The target is a RidA family protein from Pseudomonadota.

Target sequence: MGKRRSIDVEGFSHGANPIPAASRVGNIVMTGGVSGLDPATQTIPPDAAEQCRLMFANLRRILEAAGTSPDDVVKVTVWIRNQKVREVINPQWLAMFPNAASRPARHTLLNENLAGSLLIQCDAMAVITAG

Starting nanobody, numbered sequentially along the chain: QVQLVESGGGLVQAGGSLRLSCAASGSTYRFNEEGWYRQAPGKQRELVATIYYDGSTNYADSVKGRFTISRDNAKNTVYLQMNSLKPEDTAVYYCRHELAGMDGADFYWGQGTQVTVSS

Folding the sequences together gives this model.
Amino acid sequence: MGKRRSIDVEGFSHGANPIPAASRVGNIVMTGGVSGLDPATQTIPPDAAEQCRLMFANLRRILEAAGTSPDDVVKVTVWIRNQKVREVINPQWLAMFPNAASRPARHTLLNENLAGSLLIQCDAMAVITAG
Amino acid sequence: QVQLVESGGGLVQAGGSLRLSCAASGSTYRFNEEGWYRQAPGKQRELVATIYYDGSTNYADSVKGRFTISRDNAKNTVYLQMNSLKPEDTAVYYCRHELAGMDGADFYWGQGTQVTVSS
Repeated sequence: MGKRRSIDVEGFSHGANPIPAASRVGNIVMTGGVSGLDPATQTIPPDAAEQCRLMFANLRRILEAAGTSPDDVVKVTVWIRNQKVREVINPQWLAMFPNAASRPARHTLLNENLAGSLLIQCDAMAVITAG
Repeated sequence: QVQLVESGGGLVQAGGSLRLSCAASGSTYRFNEEGWYRQAPGKQRELVATIYYDGSTNYADSVKGRFTISRDNAKNTVYLQMNSLKPEDTAVYYCRHELAGMDGADFYWGQGTQVTVSS
């Protein structure tokens, strides 16, 4: 039995890079970079709000593939290419984490050097509590 | 394996025109963004024009109104029509295409084609 398990999701690609969507050790899950990639078409829409919607949808799929859910997320780090992108986050954030008493921590950071066409990207940490 | 091959460069008098072509092969996915960059001797490589998968385009200010990027999906080829050429357009022109990814993107570059604009 291996201690670390790589989590793959159909349609999630890092091109030629040998990177899983997430890693899991015991009850701890760490995602890699999560973007607004449309897994059906392998494209990133030009609109920041649509990228953000897909990014959160992709995050959910990764968490589910790892055997967890948004309820177990402890921290999300969000990277934005410019300050205007910040305004697209809260609608998706509130949709995924509607209970104010039970939201993960969030750190939103500016990164004007995000790869390629990315306007927004995140990563997340989840801790699976005993079922 | 993705390969990009540029063609259409050469020597042209100021005020003239050239059309560059970039033929792509080896990709099983459509490119998210396709485009052209150029590098003059002693300078950094700079963006010239891009075309996004949805057909929208972006141009460097120095070429707006003179250069047009276009795509022929049937030939898997991207073109740069360069009109009203100036000596300062002299450079090696490279096509660059983006395959999108979750963590980042992969970029593929051609080997370049020389454009020389004489006064």

All structures here, and every gain, loss or tie, are estimates from computation rather than measurements.

The first step changes the binder's Gly101 to Phe in CDR3, where the glycine backbone hydrogen-bonds to the target's Ser35. Computed binding goes up, and this design becomes the baseline. The ring lies against Ser13, His14 and Gly15 in a target loop, while the bond to Ser35 and several made by nearby CDR3 residues disappear. Covering loop surface that glycine cannot reach probably outweighs those losses.

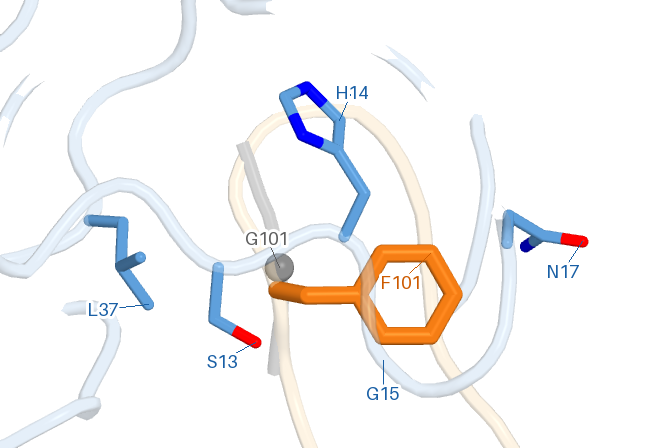
Gly101 to Phe beside the target's Ser13, His14 and Gly15, with the old side chain gray, the new one orange and target residues blue. The close-ups each come from a single predicted structure, whose polar contacts are dashed; the text follows the consensus of the predictions, so the two can differ.

The next edit, Phe101 to Leu, replaces the ring resting on that loop with a branched aliphatic group. The prediction is essentially unchanged, so Phe stays. Leucine touches only His14 of the loop but recovers the backbone hydrogen bond to the target's Ser35, which may offset its smaller footprint.

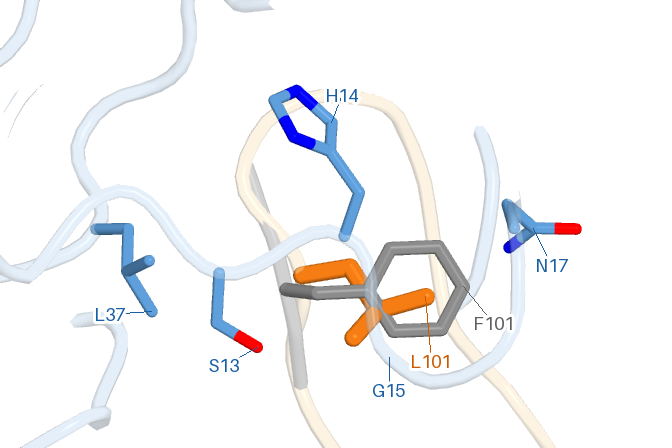
Phe101 to Leu near the target's Ser13, His14 and Gly15.

Phe101 to His puts a smaller, polar ring in place of the one covering the target's Ser13 to Gly15. It comes out level with the baseline and is not kept. Histidine still meets His14 and Gly15, and the binder's Asp103 and Asp106 gain hydrogen bonds, although Asp103 loses its close fit. The site seems to accept quite different side chains that reach the loop.

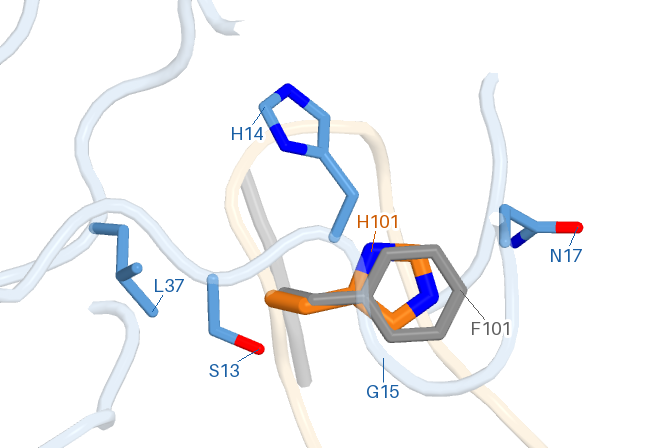
Phe101 to His near the target's His14 and Gly15.

Further along CDR3, Asp103 sits against the target's His14 and Gly33, and Asp103 to Glu lengthens it while preserving the charge. The edit is predicted to be harmless, though no improvement, and Asp remains. Glutamate hydrogen-bonds to His14, reaches Ile19 and bonds to Gln121 through its backbone, while the binder's Met102 loses touch with His14. There appears to be room for either acid.

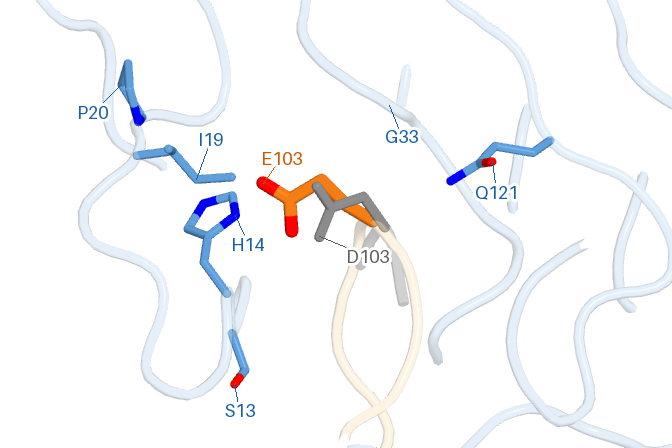
Asp103 to Glu among the target's His14, Ile19, Gly33 and Gln121.

In CDR2, Tyr52 to Ile removes a residue that touches the target's Ile44, Pro46 and Ser117 and hydrogen-bonds to both Ser117 and the Ile44 backbone. Computed binding holds steady, and the baseline keeps Tyr. Isoleucine retains only the Pro46 contact, while the binder's Met102 gains a backbone bond to Ser35. The tyrosine's hydrogen bonds may be worth little, since such groups can also bond to water.

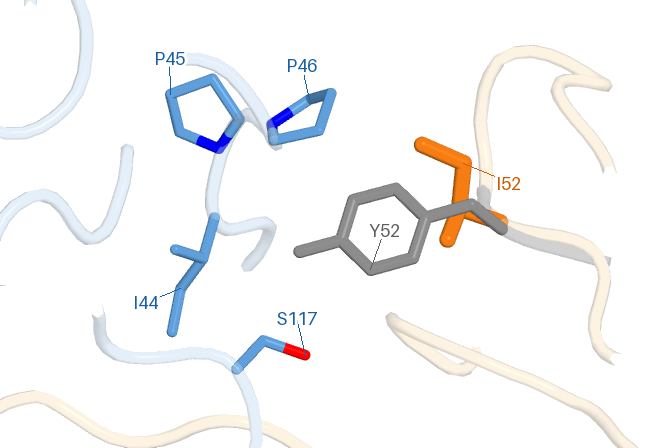
Tyr52 to Ile beside the target's Ile44, Pro46 and Ser117.

Gly104 to Ser adds a small polar side chain at a CDR3 position that only grazes the target's Ala115 and Leu118. The modelled interaction gets stronger, and Ser104 joins Phe101 in the baseline. Serine merely brushes His14, Asn17 and Ala115, and its binder neighbours Met102 and Asp103 lose contact with Asn58 and His14, respectively. The contacts do not explain the gain; possibly serine steadies the loop by limiting backbone freedom.

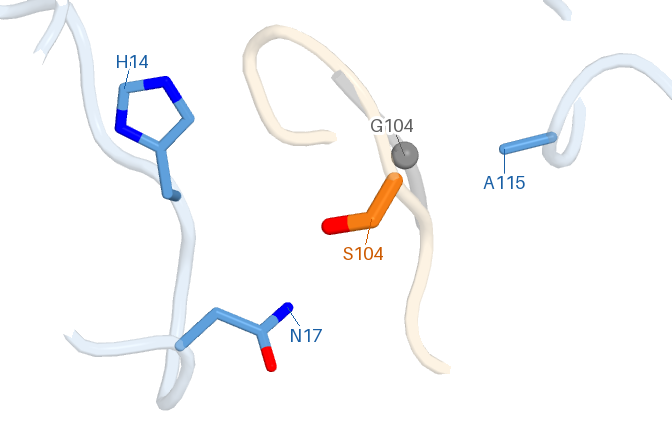
Gly104 to Ser near the target's His14, Asn17 and Ala115.

In CDR1, Asn32 to Arg replaces a short amide that hydrogen-bonds to the target's Ser117 and the backbone of Ile44. The design falls far behind in the prediction and is dropped. No reliable bound arrangement emerges, so there are no new contacts to read. A long, charged side chain plausibly cannot fit where asparagine bridges two target loops.

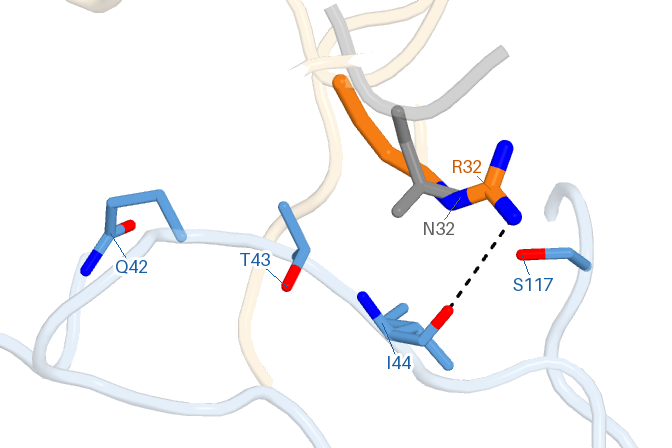
Asn32 to Arg near the target's Ile44 and Ser117.

Asp103 to Met exchanges the acid, which in this baseline rests on the target's Gly33, for a flexible nonpolar chain. Computed binding goes down, so Asp stays. Methionine touches more of the target, namely His14, Gly33, Val34 and Gln121, while the binder's Tyr52 loses its Ile44 hydrogen bond and its fit against Ser117. Since glutamate is tolerated, length is an unlikely culprit; this spot near His14 probably prefers an acidic or polar group.

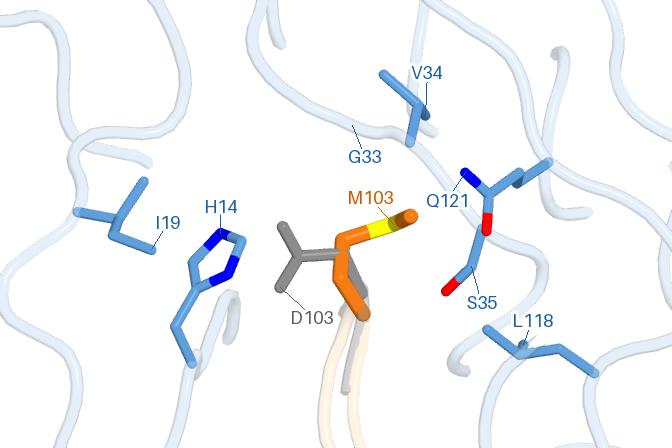
Asp103 to Met among the target's His14, Gly33, Val34 and Gln121.

The following step pairs Tyr29 to Gly, removing a CDR1 ring that leans on the target's Gln42, with Phe101 to Leu, at the contact with Ser13 to Gly15. Predicted binding is about the same, and neither edit is carried forward. Gly29 makes no lasting contact, leucine covers the same residues as phenylalanine, and the binder's Asp103 and Ala105 pick up contacts. Because Leu101 alone was also neutral, the Tyr29 ring looks dispensable, though compensation is possible.

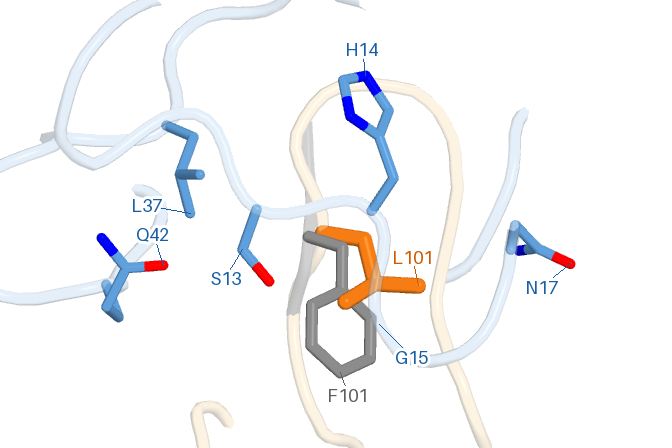
Phe101 to Leu, with the target's Ser13, His14, Gly15 and Gln42.

Glu98 to Phe alters a CDR3 residue that hydrogen-bonds to both the backbone and side chain of the target's Ser117. This is predicted to be very harmful and is discarded. The ring lies against Gly116 and Ser117 but cannot replace those bonds. The binder's Asn32 also loses its bond to Ser117, and CDR1 contacts shift. Although the binder's Glu33 now bonds to that serine, the original polar arrangement appears hard to replace.

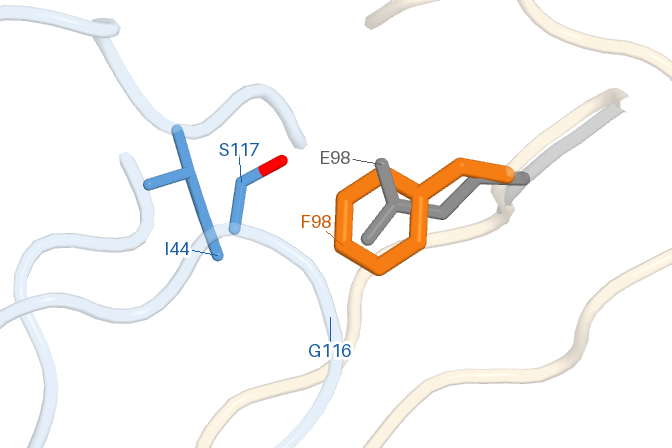
Glu98 to Phe beside the target's Gly116 and Ser117.

Tyr29 to Ser and Tyr53 to Leu come together, the first at the contact with the target's Gln42, the second where a CDR2 ring spans Thr43, Ile44 and Pro45. The modelled interaction gets much weaker, and both tyrosines stay. Ser29 has no stable partner, Leu53 reaches only Thr43, and the binder's Arg30 and Tyr52 lose contacts too. The earlier tolerance of Gly29 points toward the loss of Tyr53's broad face, but this step does not separate the edits.

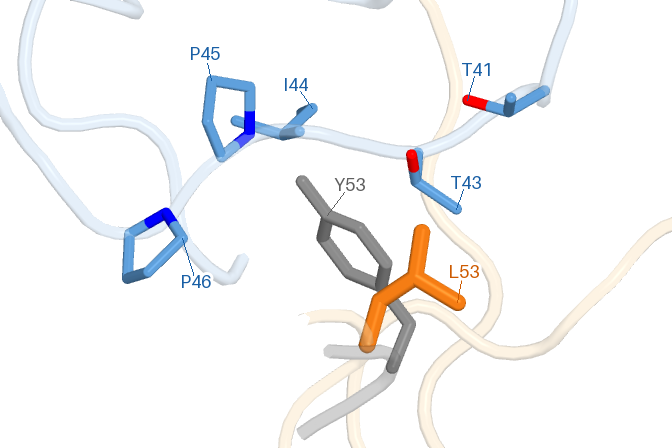
Tyr53 to Leu beside the target's Thr43, Ile44 and Pro45.

Another step combines Asp54 to Ser, at a CDR2 position just skimming the target's Pro46, with Ala100 to Leu in CDR3, where alanine touches Ile44 and its backbone hydrogen-bonds to Gln42. Computed binding drops sharply, and the baseline stands. Ser54 makes no persistent contact, while Leu100 reaches Ile44 and Leu118 but loses the Gln42 bond. Leucine may be too bulky to let the loop settle, although the loss of Asp54 could also be responsible.

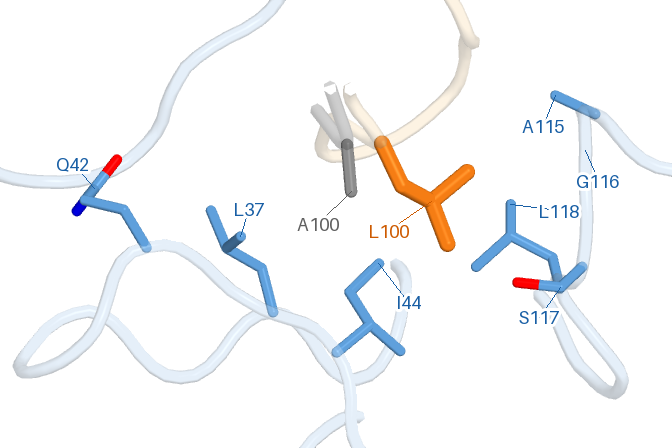
Ala100 to Leu among the target's Gln42, Ile44 and Leu118.

Phe107 to Tyr adds a hydroxyl to the CDR3 ring that rests on the target's Gly116. The prediction shows no real difference, so Phe is retained. Tyrosine makes only glancing contact with Gly116, suggesting a peripheral position where the hydroxyl has little to offer.

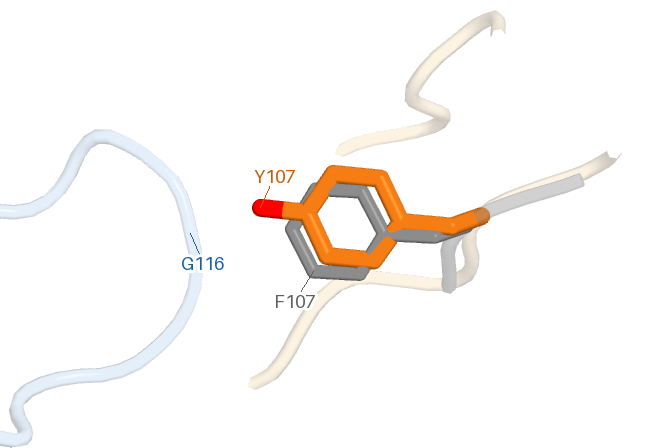
Phe107 to Tyr beside the target's Gly116.

Phe101 to Gly strips away the ring covering the target's Ser13 to Gly15, now with Ser104 present. The design comes out behind in the prediction, and Phe stays. Glycine only brushes Ser13, Ser35, Leu37 and Ile44, and the binder's Phe107 loses Gly116, although Asp103 gains a bond to His14. This mirrors the first step and supports the value of a side chain against the loop.

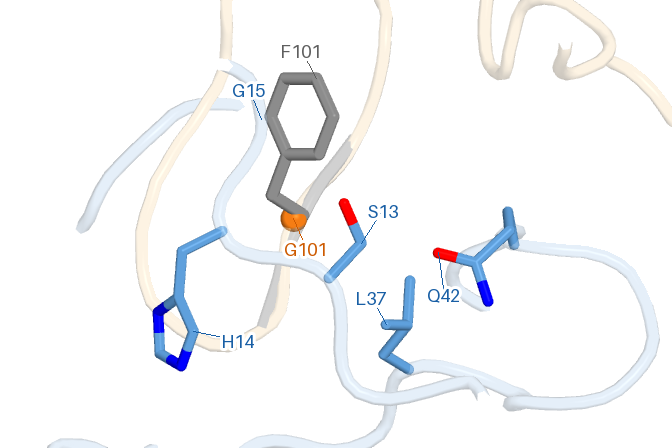
Phe101 to Gly near the target's Ser13, His14 and Gly15.

In CDR1, Arg30 to Asn changes a residue lying against the target's Thr43, while Glu33 to Lys reverses the charge of one with no sustained contact. The pair is predicted to be helpful and becomes the baseline. Asn30 hydrogen-bonds to the Thr41 backbone, and Lys33 lightly touches Ser117. The binder's Asn32 gains Thr43, Tyr53 trades Ile44 for Thr41, and Tyr52 loses its Ile44 bond and its fit against Ser117. A better seat along the Thr41 loop may explain the gain, but neither edit can be credited alone.

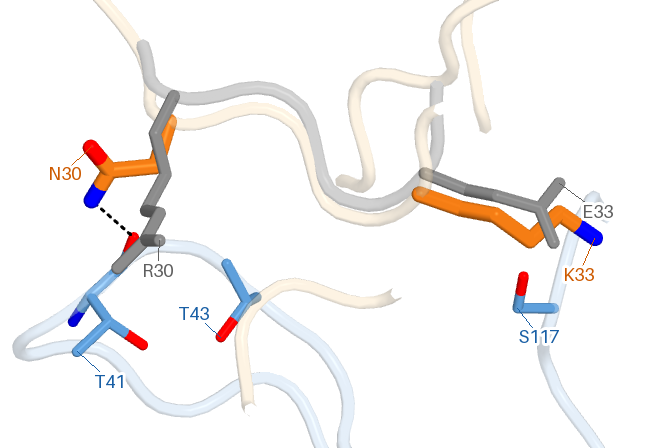
Arg30 to Asn and Glu33 to Lys, with the target's Thr41, Thr43 and Ser117.

The best design overall carries Arg30 to Asn, Glu33 to Lys, Gly101 to Phe and Gly104 to Ser. It comes out far ahead of the start in the prediction, and its interface is modelled with confidence.

Final sequence: QVQLVESGGGLVQAGGSLRLSCAASGSTYNFNKEGWYRQAPGKQRELVATIYYDGSTNYADSVKGRFTISRDNAKNTVYLQMNSLKPEDTAVYYCRHELAFMDSADFYWGQGTQVTVSS

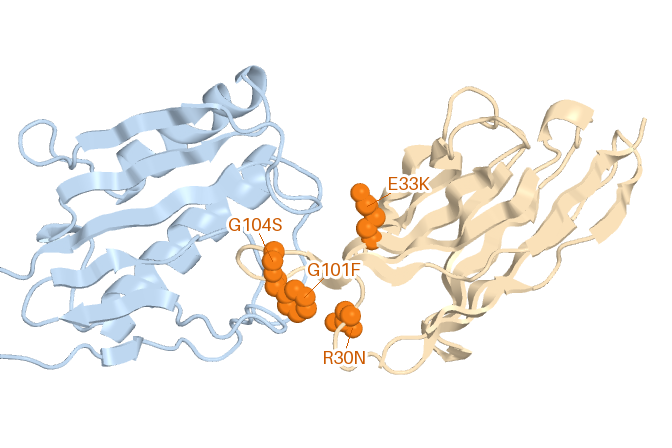
The whole final complex, with the target pale blue, the binder pale orange and side chains that differ from the start as orange spheres.

For this target, the predictions favor a binder that covers the Ser13 to Gly15 loop with a substantial side chain at position 101, where Phe, Leu and His all serve. Beside it, the binder's Met102 nestles among the target's Phe12, His14, Val34, Ser35 and Leu37, with backbone bonds to Ser13 and Ser35; it looks like an anchor, though it was never varied. Binder position 103 does best with an acid, and 104 prefers Ser to Gly.

Around the target's Thr41 to Ile44 and Ser117, the predictions favor well-placed polar groups: the binder's Asn32 bonding to the Ile44 backbone, Glu98 bonding to Ser117, and Asn30 in company with Lys33. An aromatic ring at 53 and a small residue at 100 are prudent, on evidence from paired edits only, while 52, 107 and probably 29 allow some latitude. The choices to avoid are Arg at 32, Phe at 98, Gly at 101 and Met at 103.